The target is a CRP-like cAMP-binding protein from Micromonosporaceae.

Target sequence: MIRPAGARANAVVLVLSGTVAAVHAERSGREVWPQQWVGPAIADKPAVLDGGSASTGLLAVTVAAVRLLPATGFLRLLHEQHSVREHVLRQLARDVIAGRQRLAQAVTLPATARIAAWLNAQDPAARVAWRGSQEQLARVLGLSRVTVNRALAQLTGVGAVRLTSRGIVIADRERLDNLTAGS

Starting minibinder sequence: MKYFKVYSEDEKEKKELEKELEETFPAFEEFFEKGLPKKEFKKFLNKLSKKERKYFLALFYGIN

Predicted complex (target, then binder):
């Protein structure tokens, strides 16, 4: 655990390498991972910019190297360096757009289509769309492990993906695309 | 020094990598402590190792 939920927003986390996830713990004890960062990236900028407490914890999902940057230093960079400010604003805008899309999908799409959409949105150059466990994917999408397992069986059955020892591989991107449009 | 952290299940690997990162990224600490005027930014970038410059530009400027 890099940082627990509810901590004062005193720093951003510079992810140098590896993957970091935001962690929200539900009252049931189930974890949801609403956002991930693959280094190089600046994790959890909104808490520092808003000046409040961090709403989520931060967890290293893989071997990860990070550097903490105090909020005062980060804010000074934004104030003094126009290009840094433009980059951060662009990334925040992209995060808002992506978040709106995920919310819309969560309330309009069945679980199979949501998983298809998420896999399809991963780096198209990557051979393996997901390297983690099915339980971790459930945390990313806010679904139960049983629901994810059932949806992956359906995607496998229609030939859209394959489950391999290295992870989830997209077998037919066109079929996967058709499943994301299922409503 | 204590700002760089490696998260790994192997404690020996963790400590070795943390030390290596601190030895590899001295300009990050200087930059964060002292700041840089806009006019000296190119001079600062030239002080960075190739690896440091790649990370700095990717993190703060979106340049890969």

All structures and shifts in binding described here are computational predictions, and none has been checked by experiment.

## Variant 1: F28Q

F28Q is predicted to do essentially nothing to binding relative to the parent sequence, meaning the best design so far. Phe28, in the binder's first helix, only grazes target Arg67, and glutamine does the same, which suggests that the ring contributes little here. Binder Leu21 gains a contact with target Ala65. The change is not kept.

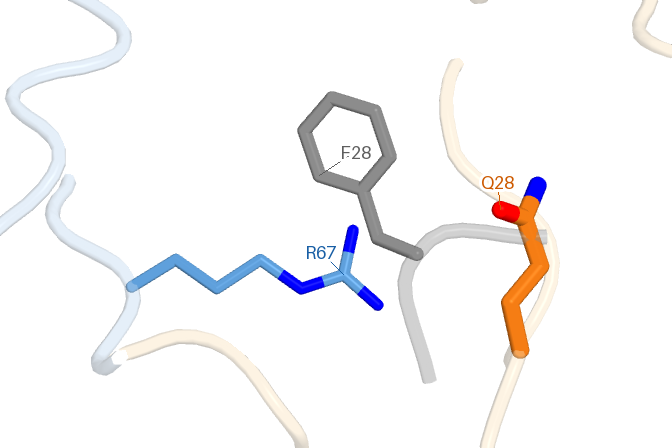
F28Q beside target Arg67, with the old binder laid onto the new pose, the old side chain in gray, the new one in orange and the target in blue. Dashes in these pictures mark polar contacts in a single prediction; the description keeps to bonds found in a majority of the models.

## Variant 2: E52L and Y55K

Together, E52L and Y55K are likely neutral for predicted binding. Both lie in the binder's third helix, where position 52 makes no lasting target contact as either residue. Lys55 keeps the tyrosine's contacts with target Leu16 and Pro40, plausibly through its long hydrocarbon stem, and adds a hydrogen bond to the Leu16 backbone. The effects of the two changes cannot be separated, and neither is carried forward.

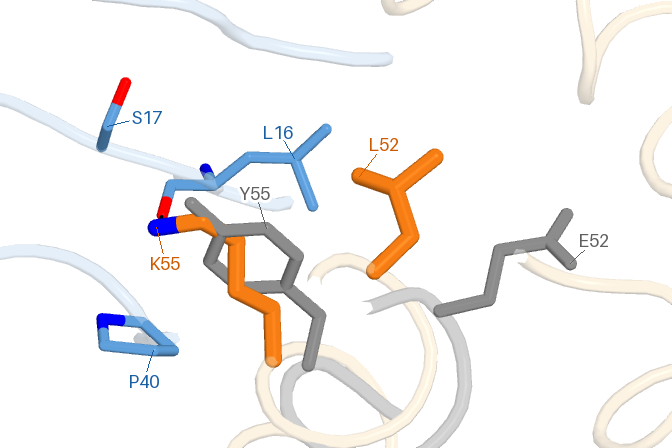
Y55K and E52L, with target Leu16, Ser17 and Pro40.

## Variant 3: L59K

The L59K variant is expected to leave the binder far less able to bind the target. Leu59, in the binder's third helix, sits against a nonpolar patch formed by target Leu14, Pro40 and Ala41. With lysine, the binder cannot be placed reliably on the target. A likely reason is the cost of burying a charge among side chains that cannot pair with it. Leucine stays.

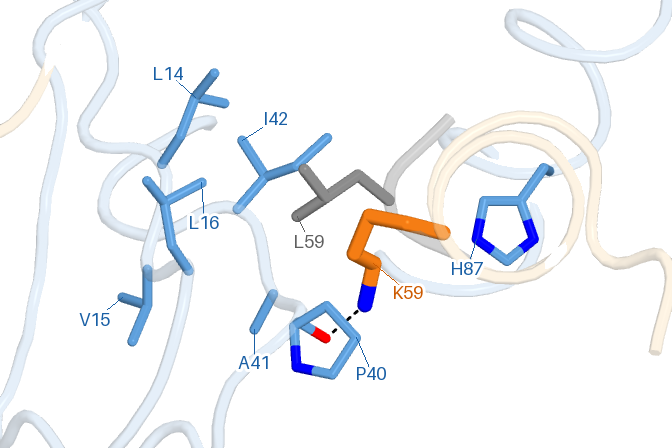
L59K among target residues including Leu14, Pro40 and Ala41.

## Variant 4: Y3D

In silico, the Y3D variant's affinity is on par with that of the parent sequence. Tyr3, in the loop before the binder's strand, rests against target Arg67 and shares a backbone hydrogen bond with target Leu68. Aspartate loses that bond but keeps the Arg67 contact and adds a salt bridge to it, so gain and loss may cancel. The change is dropped.

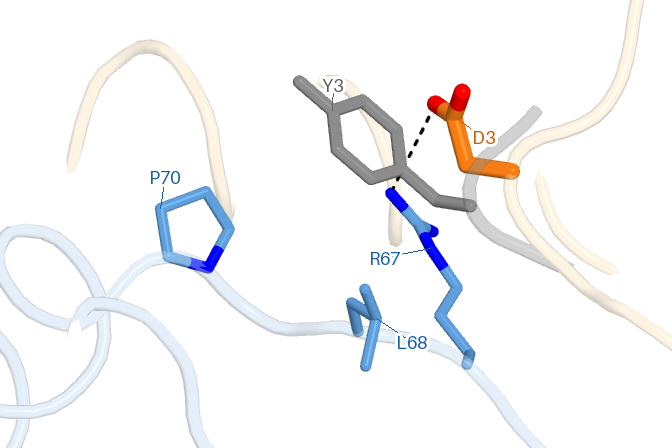
Y3D, with target Arg67, Leu68 and Pro70.

## Variant 5: F32H

The modelled effect of F32H on binding is essentially nil. Phe32, in the loop after the binder's first helix, touches target Leu14, Arg67 and Leu69, whereas histidine lies against target Pro70. A more polar ring appears acceptable here, perhaps because it still offers a flat face for packing. The parent sequence is unchanged.

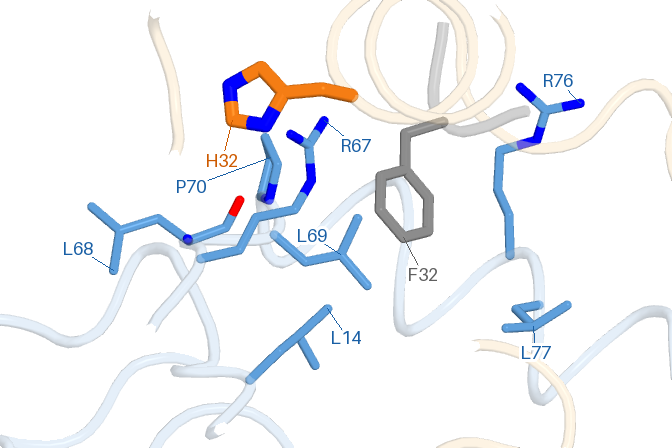
F32H, with target residues including Leu14, Arg67, Leu69 and Pro70.

## Variant 6: A27G

A27G is predicted to be neutral for binding the target. Neither alanine nor glycine at this site in the binder's first helix makes a consistent target contact, which fits the result. Elsewhere, binder Leu21 meets target Ala65, and binder Phe4 loses touch with target Arg67. Alanine is retained.

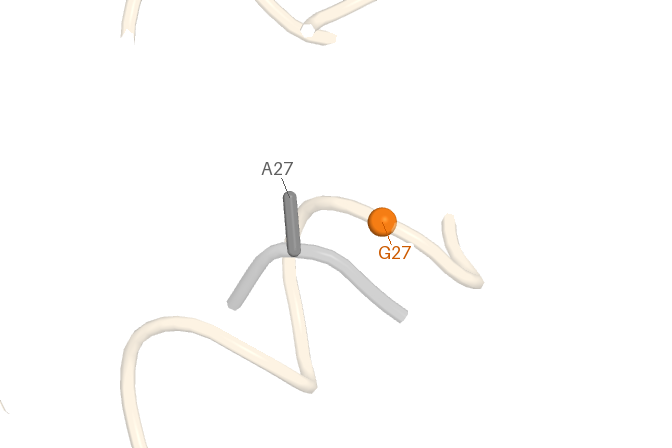
A27G, with no target residue near enough to be drawn.

## Variant 7: F4Y

The F4Y variant is expected to leave the binder better able to bind the target. Position 4 lies on the binder's strand, and both rings rest against target Leu16 and Arg67. The added hydroxyl may suit the polar surroundings of the arginine, but the unchanged contacts do not explain the gain. F4Y becomes part of the parent sequence.

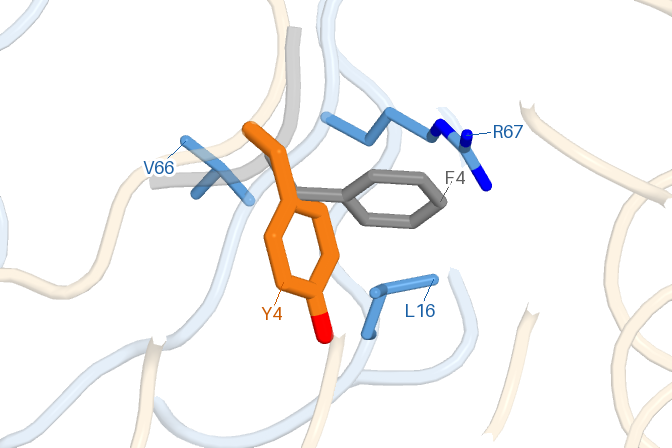
F4Y, with target Leu16, Val66 and Arg67.

## Variant 8: A58N

The A58N variant's computed affinity declines relative to the parent sequence. Ala58, in the binder's third helix, touches target Pro40, and so does asparagine. Since the contact survives, the cost may come from setting a larger, polar group against the nonpolar proline ring. Asparagine is also a poorer helix former than alanine. The change is discarded.

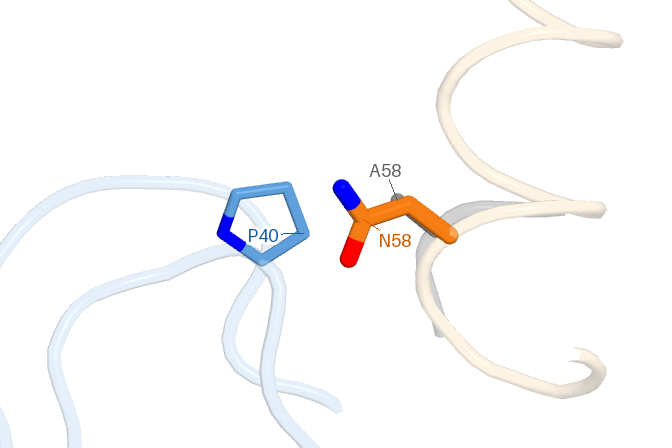
A58N beside target Pro40.

## Variant 9: F60W

What F60W does to predicted binding is reduce it sharply. Phe60 reaches from the binder's third helix into a hydrophobic pocket lined by target Leu14, Ile42, Leu69, Leu77 and Val84. The tryptophan variant yields no trustworthy bound arrangement. Both residues are aromatic, so the pocket probably cannot accommodate the size or shape of the double ring. Phenylalanine stays.

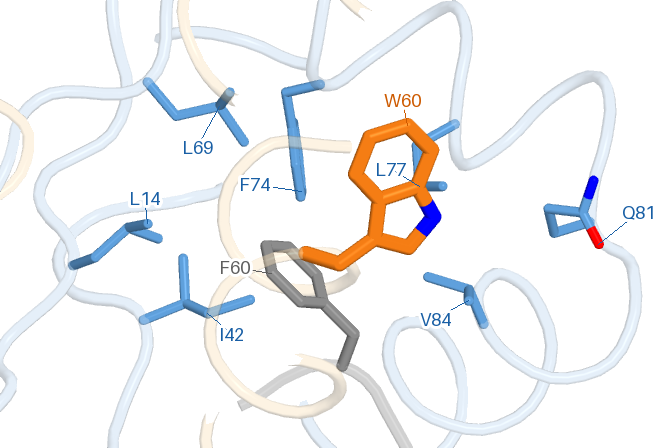
F60W laid onto the earlier design's pose, with target residues including Leu14, Ile42, Leu69, Leu77 and Val84.

## Variant 10: F32D

F32D is predicted to be highly detrimental to binding. The binder's loop residue gives up its contacts with target Leu14, Arg67 and Leu69 and finds no stable replacement. Histidine at this site finds another surface and is tolerated, so the trouble is probably that a short, charged side chain cannot pack against this largely nonpolar area. The change is not kept.

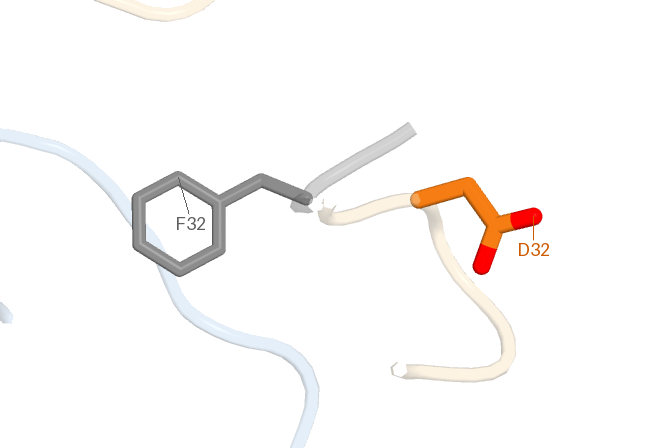
F32D, with the old binder laid onto the new pose and no target residue close enough to show.

## Variant 11: F25E

The F25E variant is expected to leave the binder far better able to bind the target. In the binder's first helix, Phe25 leans on target Leu16, while glutamate forms a salt bridge with target Arg67. Pairing that positive charge plausibly outweighs the lost hydrophobic contact.

Other shifts may also count. Binder Met1 gains contacts with target Leu68 and Pro70, and binder Lys5 with Leu68, while binder Phe32 loses target Leu14 and Arg67. F25E joins F4Y in the parent sequence.

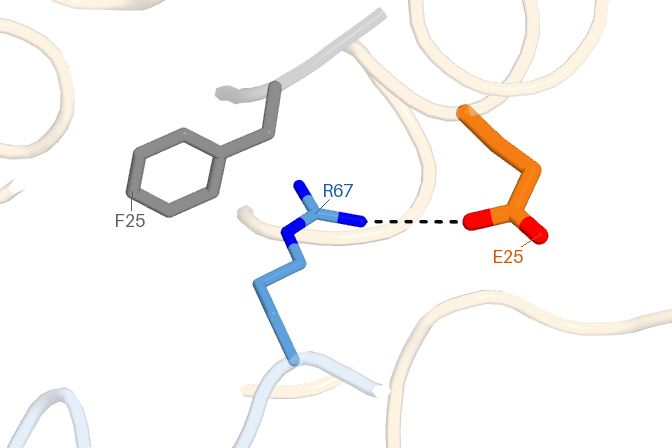
F25E beside target Arg67, with the old binder laid onto the new pose.

## Variant 12: G62Y

In silico, the G62Y variant's affinity falls far below that of the parent sequence. Gly62, in the loop after the binder's third helix, brushes target His87, and tyrosine makes only a faint contact with target Ser83. Further away, binder Met1 loses target Leu68 and Pro70, and binder Phe28 loses target Leu69. The site may lack room for a side chain or need a backbone shape that favors glycine, which is retained.

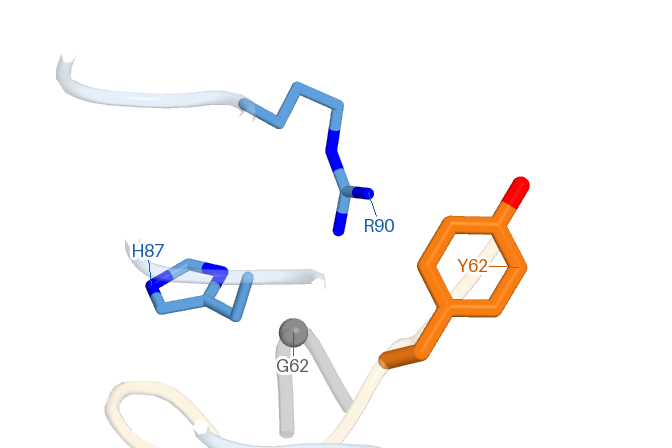
G62Y, with target His87 and Arg90.

## Variant 13: M1Y

M1Y does essentially nothing to modelled binding. At the binder's N-terminus, methionine lies against target Leu68 and Pro70, while tyrosine only skims these two and target Ala11. The looser fit carries no evident cost, suggesting that these terminal contacts matter little. The parent sequence keeps methionine.

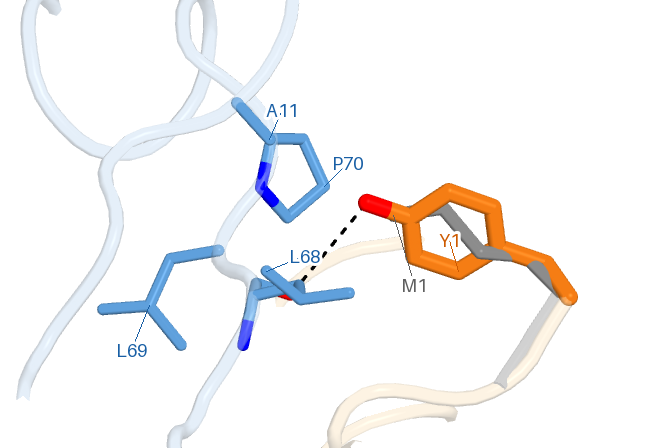
M1Y, with target Ala11, Leu68, Leu69 and Pro70.

## Variant 14: F56Y

Relative to the parent sequence, F56Y is likely neutral for predicted binding. Phe56, in the binder's third helix, contacts target Leu14, and tyrosine reaches target Leu16 as well. Contacts elsewhere are both gained and lost. The shared ring probably does the same job with or without a hydroxyl, and the change is not carried forward.

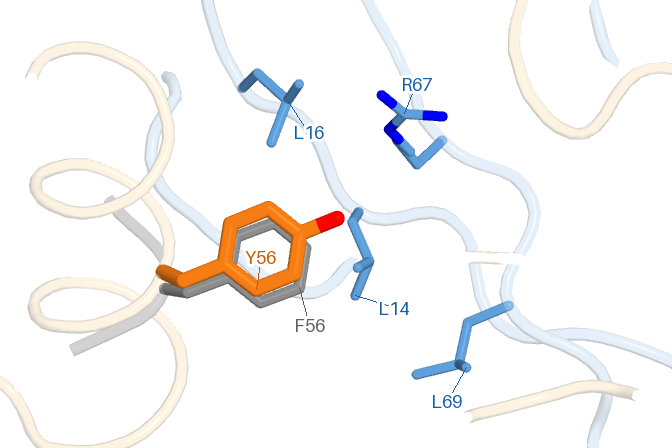
F56Y, with target Leu14, Leu16, Arg67 and Leu69.

## Variant 15: Y55R

The Y55R variant is predicted to leave the binder much less able to bind the target. Arginine, in the binder's third helix, keeps the tyrosine's contacts with target Leu16 and Pro40 and adds a hydrogen bond to the Leu16 backbone. Lysine does the same in the neutral variant 2, so neither these contacts nor positive charge alone explains the drop, though that variant also carries E52L and has an earlier parent sequence. Here, binder Met1 and Tyr3 also lose contact with target Pro70. Tyrosine stays at position 55.

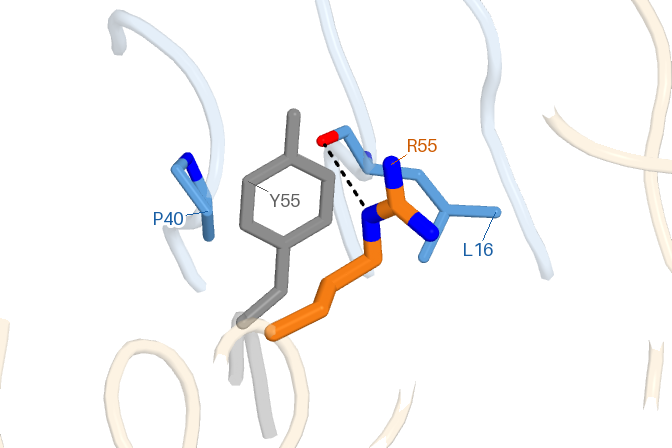
Y55R, with target Leu16 and Pro40.

## Variant 16: Y3F and T24D

With Y3F and T24D together, computed affinity improves over the parent sequence. In the binder's opening loop, Phe3 preserves the tyrosine's backbone hydrogen bond with target Leu68 and its contact with target Pro70. In the first helix, Thr24 hydrogen-bonds to target Arg67, whereas aspartate only grazes it, though the opposite charges may still attract.

Elsewhere, binder Tyr4 gains a contact with Arg67, and the backbone of binder Gly35 forms hydrogen bonds with target Thr72 and Gly73, while hydrogen bonds to target Arg76 and Glu80 disappear. Neither change can be credited alone, and both enter the parent sequence.

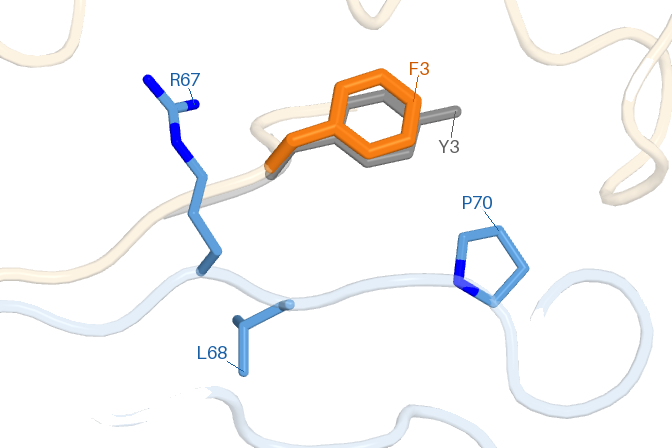
Y3F, with target Arg67, Leu68 and Pro70.

## Variant 17: G62Q

The predicted effect of G62Q is to reduce binding greatly. Like glycine, glutamine in the binder's last loop makes only marginal contact with target His87. However, binder Gly35 loses its hydrogen bonds with target Thr72 and Gly73, and binder Phe32 loses target Pro70. Similar outcomes for glutamine and tyrosine strengthen the inference that this site needs glycine's small size or backbone freedom. The change is dropped.

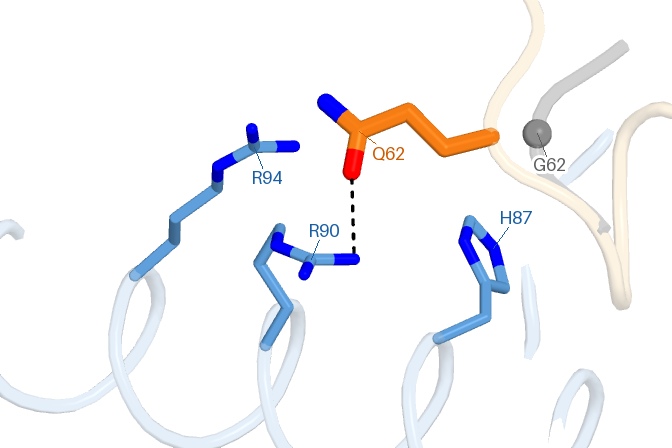
G62Q, with target His87, Arg90 and Arg94.

## Variant 18: A58E

A58E is expected to be strongly detrimental to binding. Glutamate in the binder's third helix still touches target Pro40, but contacts shift elsewhere: binder Phe3 loses target Leu68 and Pro70, even as binder Asp24 gains a salt bridge with target Arg67. Taken with A58N, this suggests that the spot beside the proline suits a small nonpolar side chain better than a larger polar or charged one. Alanine stays.

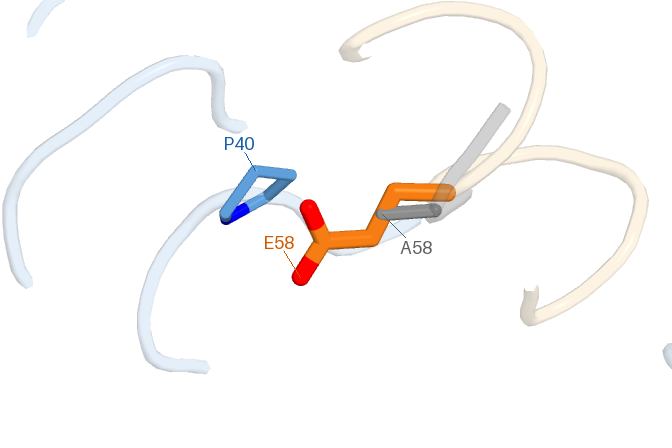
A58E beside target Pro40.

## The resulting design

The best design is variant 16, which carries Y3F, F4Y, T24D and F25E. It is predicted to bind far better than the starting design, and its interface is modelled with confidence.

Final sequence: MKFYKVYSEDEKEKKELEKELEEDEPAFEEFFEKGLPKKEFKKFLNKLSKKERKYFLALFYGIN

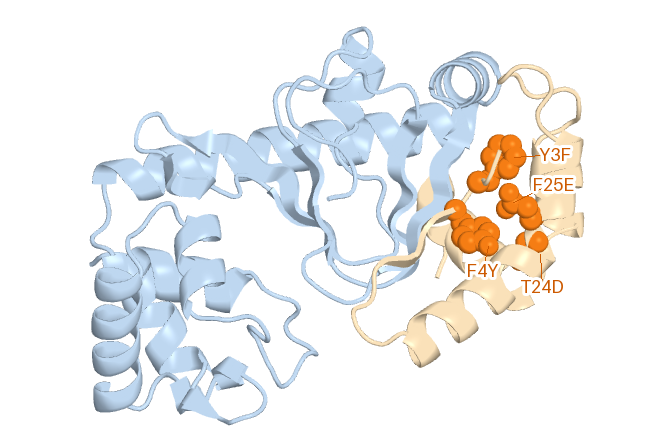
The whole final complex, with the target in pale blue, the binder in pale orange and the side chains that differ from the start as orange spheres.

## What the target wants from a binder

The predictions favor a closely fitted hydrophobic face on the binder's third helix. Ala58 meets target Pro40, Leu59 covers target Leu14, Pro40 and Ala41, and Phe60 sits among target Leu14, Phe74 and Val84. Aromatic residues at binder positions 55, 56 and 61 flank them, with phenylalanine or tyrosine serving equally at 56. Glycine is favored just beyond the helix, at 62.

Binder residues 3, 5 and 7 hold a second region through backbone hydrogen bonds with target Leu68, Val66 and Ala64. Around nearby target Arg67, the predictions favor tyrosine over phenylalanine at binder position 4 and, above all, a salt-bridging glutamate at 25. Phe3 and Asp24 in the binder are supported only as a pair. Binder position 32 appears to need a side chain that can pack, such as phenylalanine or histidine.

The changes to avoid in the binder, according to the predictions, are larger polar residues at 58, lysine at 59, tryptophan at 60, bulky replacements for glycine at 62, aspartate at 32 and arginine at 55. Added charge looks most useful where it can pair with target Arg67, and costly in the middle of the hydrophobic face.